# Reading a nanobody's interface with protein S100

The starting design is a 116-residue nanobody that sits across a loop and the neighbouring helices of its target, protein S100.

Target sequence: MSELEKAMMALIEVFHQYSRKEGDKRKLKKSELKELINNELTHFLEEIKEQEAVDKVMETLDSDGDGECDFQEFMAFIAMITAACHEFFTQE

Starting nanobody: QLQLVESGGGLVQAGGSMRLSCAASGSSSKSPSGWHRQAPGKQRELVAAIIADRTRYDDSVKGRFTISRDNTKNTVYLQMNSLKVEDTAVYYCARRELLEYYYDYWGQGTQVTVSS

Here is the predicted structure of the unmutated complex.
């Protein structure tokens, strides 16, 4: 597998690692999203300690309004962060 | 309101070294951070950036400059070695907030003057 393919598989695997813990195993609850951010994005984001911060992130991601984050919404989140980092490196 | 404060600039002889500091208040210590410079009559250019554990440098400073950060002090550094007259510029630090509308904060700048 190429480096790009490995990265794609890692995203899928990390999402399911957290989404399958409780409830609908195809979606991330607020608690699972908080856990994912705090465990897997430690070099990009400050640890989320307050419920208000979790609520704000979920509100941004939850386009269908069901209070949970599906894989497509998760990918949009990752793309948003990755693009912001890339733009900063290139001044774009 | 977030504020970035640069320090450490001044006059230095060519071949010398200088360390710039950028202290921040109210932002994530892990936010993407960088240094830009603007010489008189020139466009502002990226010098160095740090995101997570990764750094990137303009080719003109690679091997001579090092960006680093101290998350406990919410401070980003630029160590400048083997300075050249061409490095003379106003140096600005910048930081990007990732979770709040992706906008950049800039310092007011610090003058670095390299004399021959």

Structures and outcomes here are computed, not measured: each effect comes from comparing predicted interfaces. Numbering runs sequentially along each chain, without an antibody scheme.

The binder's CDR1 lies against the target loop T42–E46. CDR3 covers helical residues including target F77, A84 and E87, while CDR2 and nearby positions gather around the target's aromatic pair, F88 and F89. Each mutant is made from, and compared with, the best design so far, called the parent.

## The target loop and the hydrophobic patch beside it

Q: What is the predicted binding consequence of L99M?

A: None. In CDR3, L99 rests against target L45 and F77. Methionine keeps both and also reaches V57, but the added contact brings no clear benefit, and the parent stays.

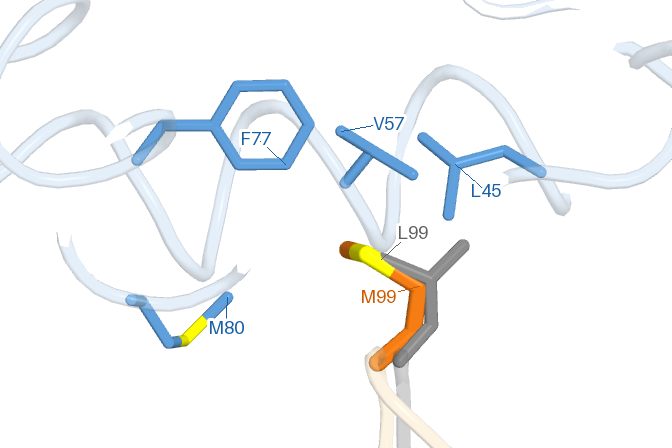
L99M beside target L45, V57, F77 and M80, with the old side chain gray, the new one orange and target residues blue. The close-ups each come from a single predicted structure, whose polar contacts are dashed; only those that persist from model to model count as bonds in the text.

Q: Could you check whether S31G with I51L gives the target a stronger partner than the parent?

A: Yes, a stronger partner is predicted, and it becomes the parent. In CDR1, S31 has no steady contact, whereas G31 forms backbone-to-backbone hydrogen bonds with target H43 and F44. Having no side chain, glycine may let the backbones approach. In CDR2, L51 retains isoleucine's contacts with target F44 and F89 but drops C85. Either mutation could contribute.

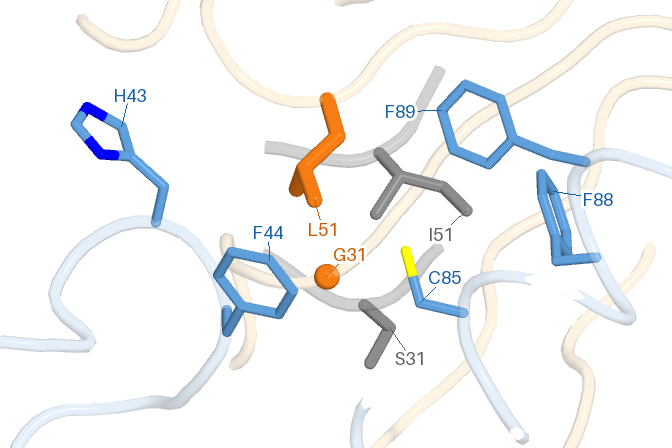
S31G and I51L with target H43, F44, C85, F88 and F89.

Q: Should G31S with Y103E be avoided?

A: Yes, predicted binding drops. Serine loses glycine's backbone bonds and only grazes the target loop, and binder S28, S29 and K30 also lose hydrogen bonds there. Position 103 has no steady contact as either residue. This points toward glycine mattering, although the new charge at 103 could act indirectly.

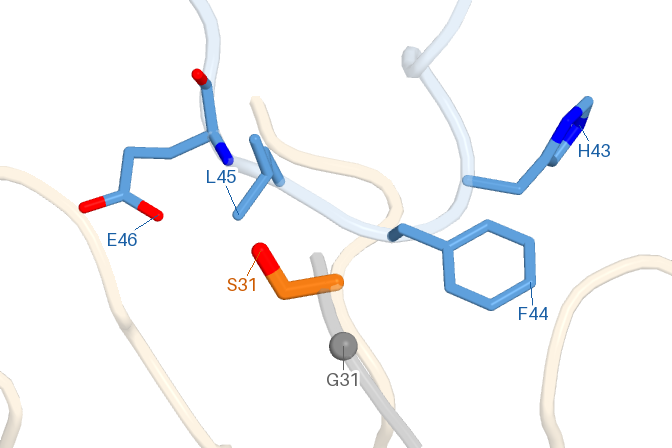
G31S beside target H43, F44, L45 and E46.

Q: True or false: S29A with L98N would boost affinity.

A: False; predicted affinity falls sharply. In the parent, CDR3's L98 nestles among target F44, I81, A84 and C85, a greasy site that polar asparagine probably suits poorly. Binder S29 bonds to target E46 through backbone, which alanine could in principle preserve. The mutant cannot be placed reliably, so this reading is an inference.

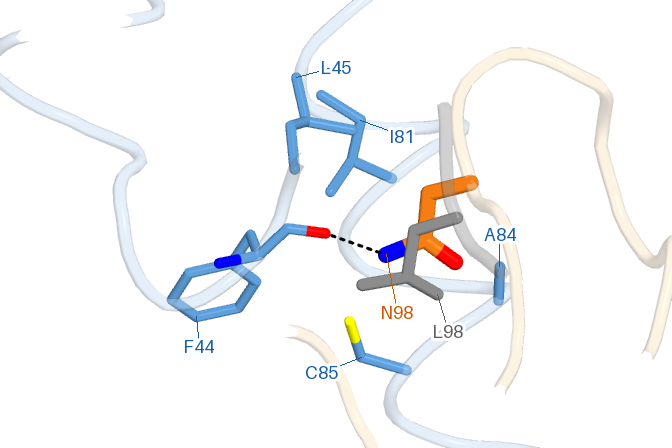
L98N among target F44, L45, I81, A84 and C85.

Q: Does the mutant carrying S28Y and K30W gain or lose affinity?

A: It loses a great deal of predicted affinity, and no dependable binding arrangement emerges. The parent's S28 hydrogen-bonds to target E46, while its K30 lies along the target loop and bonds to the backbone of T42. Bulky aromatic rings may not fit this closely fitted stretch.

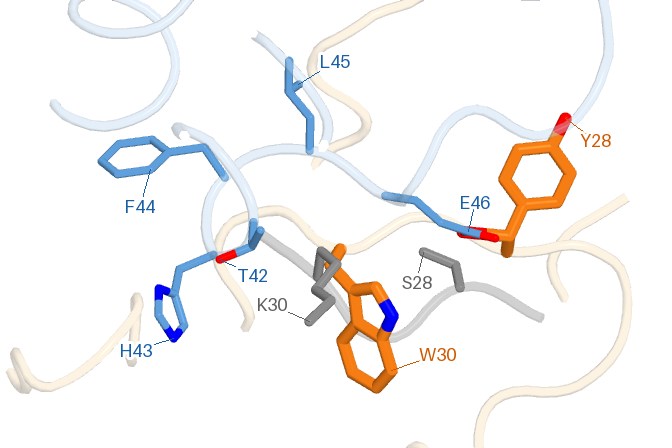
S28Y and K30W along target T42 through E46.

Q: Could I trouble you to assess whether S29R, R56N, L99M and E100D make a better or a worse binder?

A: A better binder, by prediction, and all four are carried forward. R29 keeps the backbone bond to target E46. In CDR2, N56 touches target F89 and bonds to its backbone, just as arginine does. M99 meets target L45 and V57 but leaves F77, and D100 gives up a faint contact with target K56. These small differences do not explain the gain.

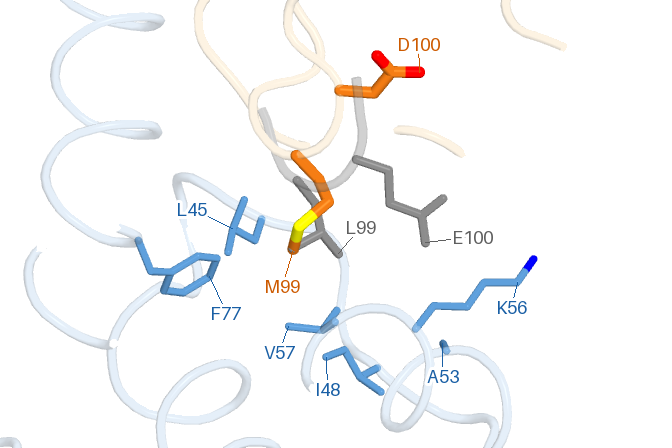
L99M and E100D near target L45, K56, V57 and F77.

Q: What verdict describes the predicted binding consequence of S28L, G31I, P32R and Y101P?

A: Decline. It is a steep one, leaving no trustworthy placement. Isoleucine adds bulk where binder G31 meets the target backbone, and arginine brings charge where P32 lies against target F88 and F89. Proline removes the Y101 ring that touches target M80, and may reshape CDR3. Any of these could be responsible.

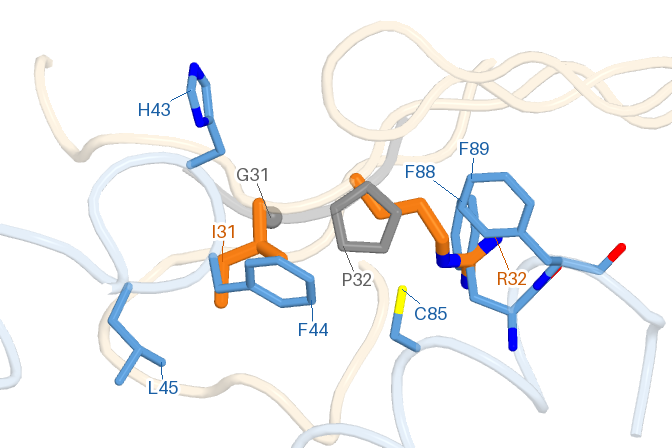
G31I and P32R, laid onto the parent's pose, near target H43, F44, F88 and F89.

Q: Would you check whether A52Q with R95Y gives the target a stronger partner?

A: No, a much weaker one is predicted. Locally little changes: CDR2 position 52 still touches target H43, and CDR3 position 95 still brushes F88. However, binder R29 and K30 lose backbone bonds to target E46, and G31 loses its bond to H43. The mutations may shift the nanobody enough to loosen CDR1.

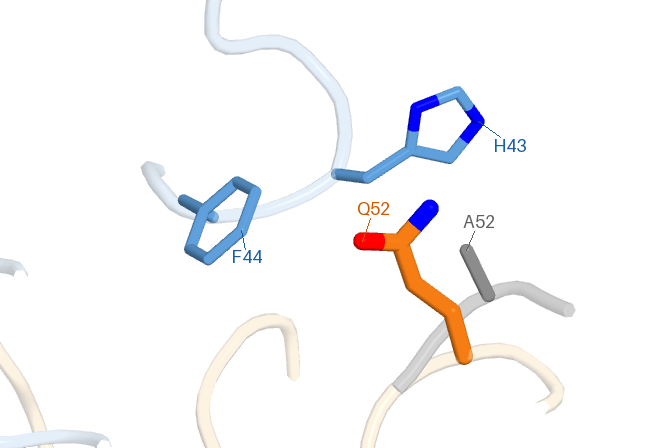
A52Q beside target H43 and F44.

Q: Should R29T be avoided?

A: Not necessarily; it is predicted to be neutral, and the parent keeps R29. Serine, arginine and threonine at this position all support the backbone bond to target E46, which suggests that the side chain matters little.

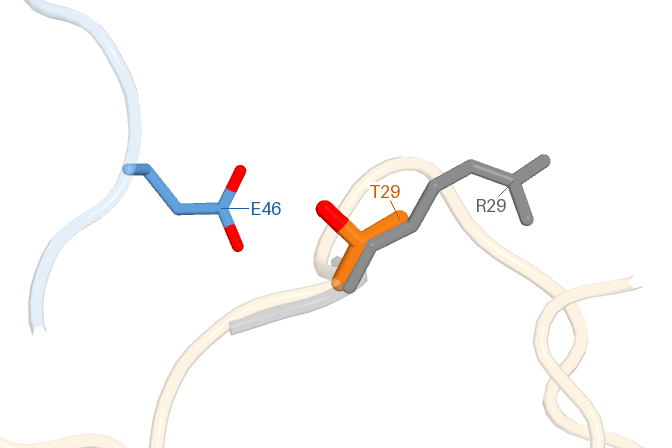
R29T beside target E46.

## Around the target's F88, E87 and E46

Q: True or false: A49I with A94W would raise affinity.

A: False; modelled affinity goes far down, and the binder finds no convincing position. In the parent, CDR2's A49 sits against target F88 and F89, and CDR3's A94 against F88. The target already supplies large rings here, so bigger hydrophobic side chains probably crowd them. Neither mutation is tested alone.

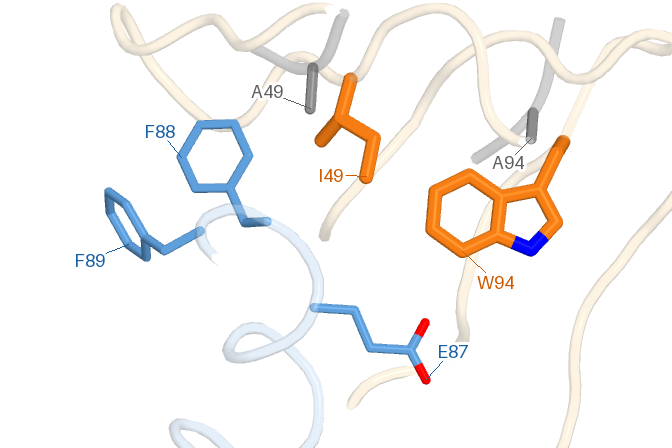
A49I and A94W with target E87, F88 and F89.

Q: Tell me whether the mutant with R95G and R96S gains or loses affinity.

A: It loses heavily in predicted affinity. Binder R96 forms a salt bridge with target E87, bonds to the backbone of A84, and leans on A84 and F88. Short, uncharged serine keeps only F88. Position 95 skims F88 before and after, while CDR1 loses backbone bonds to target E46. Losing R96 is a plausible cause, though glycine may also loosen CDR3.

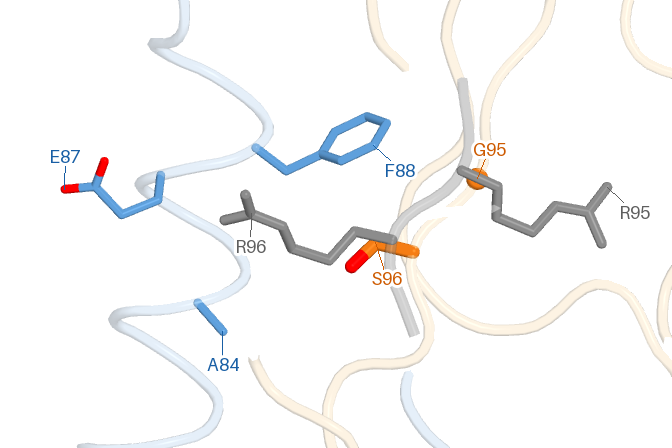
R95G and R96S with target A84, E87 and F88.

Q: Could you assess whether S28K makes this a better or a worse binder?

A: A better binder in the prediction, and the new parent. Serine's hydrogen bond to target E46 gives way to lysine lying against that residue. A positive charge near the glutamate may help, although no salt bridge is seen. Giving up a hydrogen bond need not be a loss.

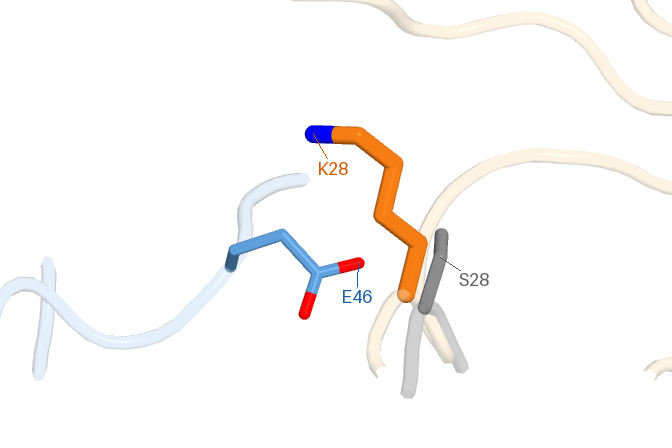
S28K beside target E46.

Q: Describe the expected binding consequence of S27G, G31Y, A49V and R96L.

A: Decline. The fall is large, and the mutant's placement is too uncertain to read contacts from. Binder S27 hardly meets target E46, so suspicion falls on the others: tyrosine may crowd the target loop, valine may crowd F88 and F89, and leucine cannot pair with E87.

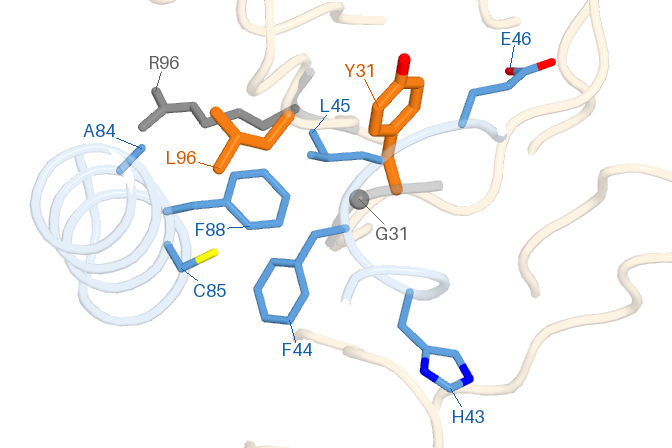
G31Y and R96L near target H43, F44, A84 and F88.

## The helical face and its border with the loop

Q: If you have time, could you check whether A49M with L98A gives the target a stronger partner?

A: No, a far weaker one is expected, with no reliable bound structure. Alanine at 98 probably leaves a gap among target F44, I81, A84 and C85, while methionine at 49 may overfill the space by F88 and F89. Both are hydrophobic, so size and shape seem to matter too.

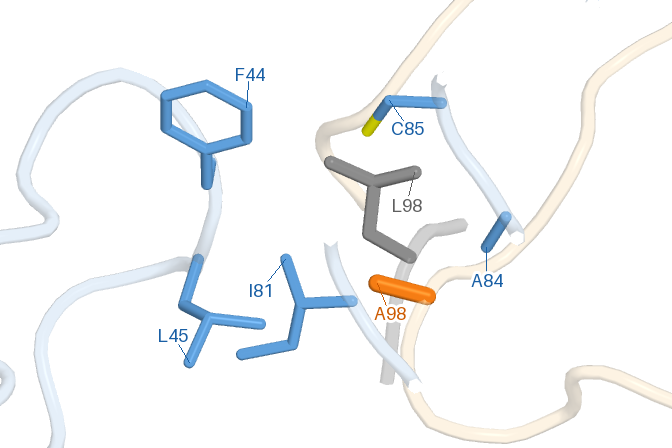
L98A among target F44, L45, I81, A84 and C85.

Q: Should R96K be avoided?

A: Yes, computed binding drops. Lysine preserves the salt bridge to target E87 and the contacts with A84 and F88, but loses the hydrogen bond to A84's backbone. New contacts from binder M99 and Y101 do not compensate. Arginine's branched head probably helps by reaching the acid and the backbone at once.

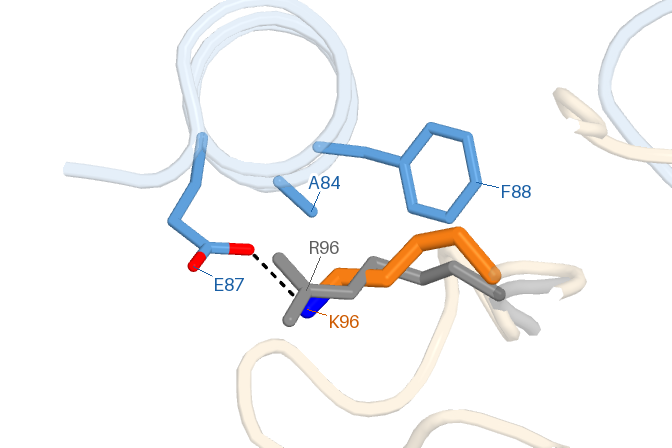
R96K with target A84, E87 and F88.

Q: True or false: K28F, K30D, G31I and Y101D together would boost affinity.

A: False; predicted affinity plunges, and no credible docking remains. The mutant removes the lysines beside target E46 and puts an acid there, which may repel it. Isoleucine may also block the backbone approach to target H43, and aspartate replaces a ring resting on A84. These effects cannot be separated.

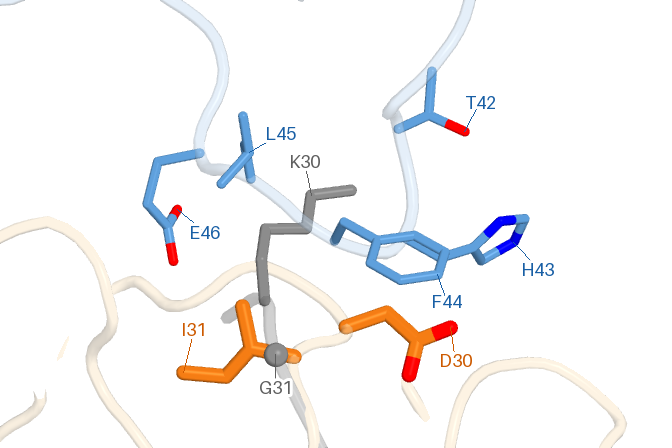
K30D and G31I, laid onto the parent's pose, along target T42 through E46.

Q: Does P32L with M99L gain or lose affinity?

A: It loses affinity by a wide predicted margin. L32 keeps proline's contacts with target F88 and F89 and adds C85, but binder L51 comes away from H43 and F89. L99 holds target L45 and F77 and gives up V57. Since leucine and methionine at 99 are comparable in the starting design, losing proline's rigidity is the likelier cause.

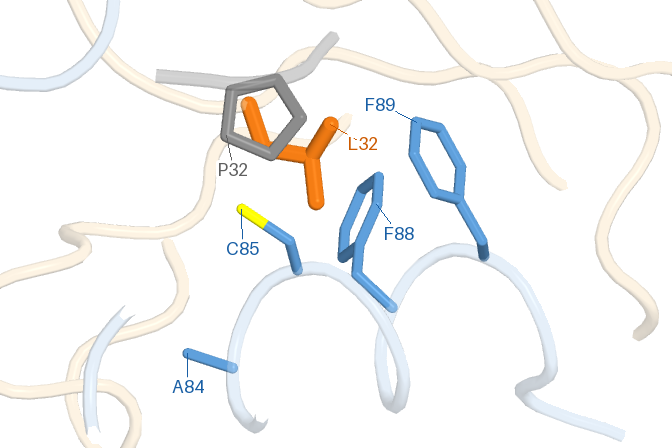
P32L near target A84, C85, F88 and F89.

Q: May I ask whether K30R with R95Q makes a better or a worse binder?

A: A worse binder, as modelled. R30 keeps lysine's hydrogen bonds and adds another to the backbone of target L45, but loses contact with H43. Q95, like arginine, only grazes target F88. The contacts do not clearly explain the decline.

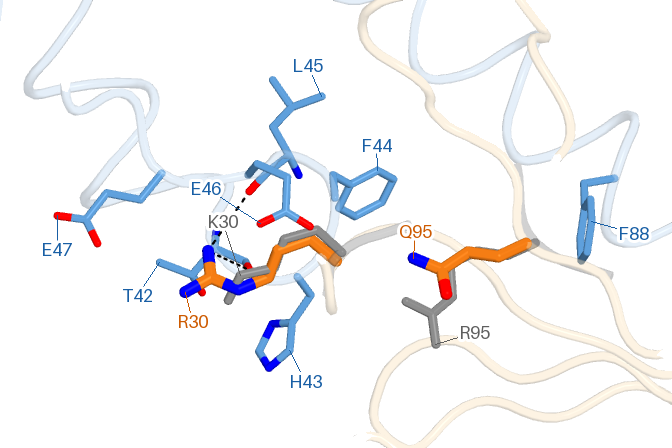
K30R and R95Q with target T42 through E47 and F88.

## The interface as a whole

The best design is the parent produced by S28K, which also carries S29R, S31G, I51L, R56N, L99M and E100D. It is predicted to bind far better than the start, with moderate confidence in the modelled interface.

Final sequence: QLQLVESGGGLVQAGGSMRLSCAASGSKRKGPSGWHRQAPGKQRELVAAILADRTNYDDSVKGRFTISRDNTKNTVYLQMNSLKVEDTAVYYCARRELMDYYYDYWGQGTQVTVSS

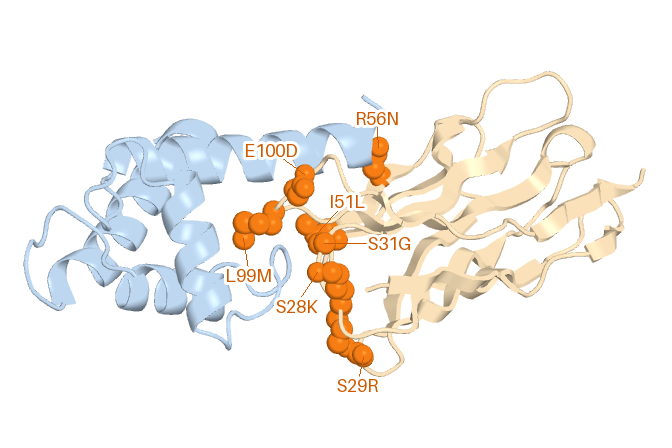
The final complex, with the target pale blue, the binder pale orange and side chains that differ from the start as orange spheres.

Along the target's T42–E46 loop, the predictions favor a close CDR1 backbone approach, with lysines at binder positions 28 and 30, glycine at 31 and proline at 32. Position 29 tolerates variation. Around target F88 and F89, they favor small residues at binder 49 and 94, with L51 and N56 bordering F89.

On the helical face, they favor binder R96 for target E87 and the A84 backbone, leucine at 98 to fill the hydrophobic site, and methionine or leucine at 99. Single mutations directly support K28 and R96, while most other preferences are inferred from combinations.

The predictions argue against bulk at binder 31, 49 and 94, an acid or large ring at 30, a polar or undersized residue at 98, and replacing R96 even with another positive charge.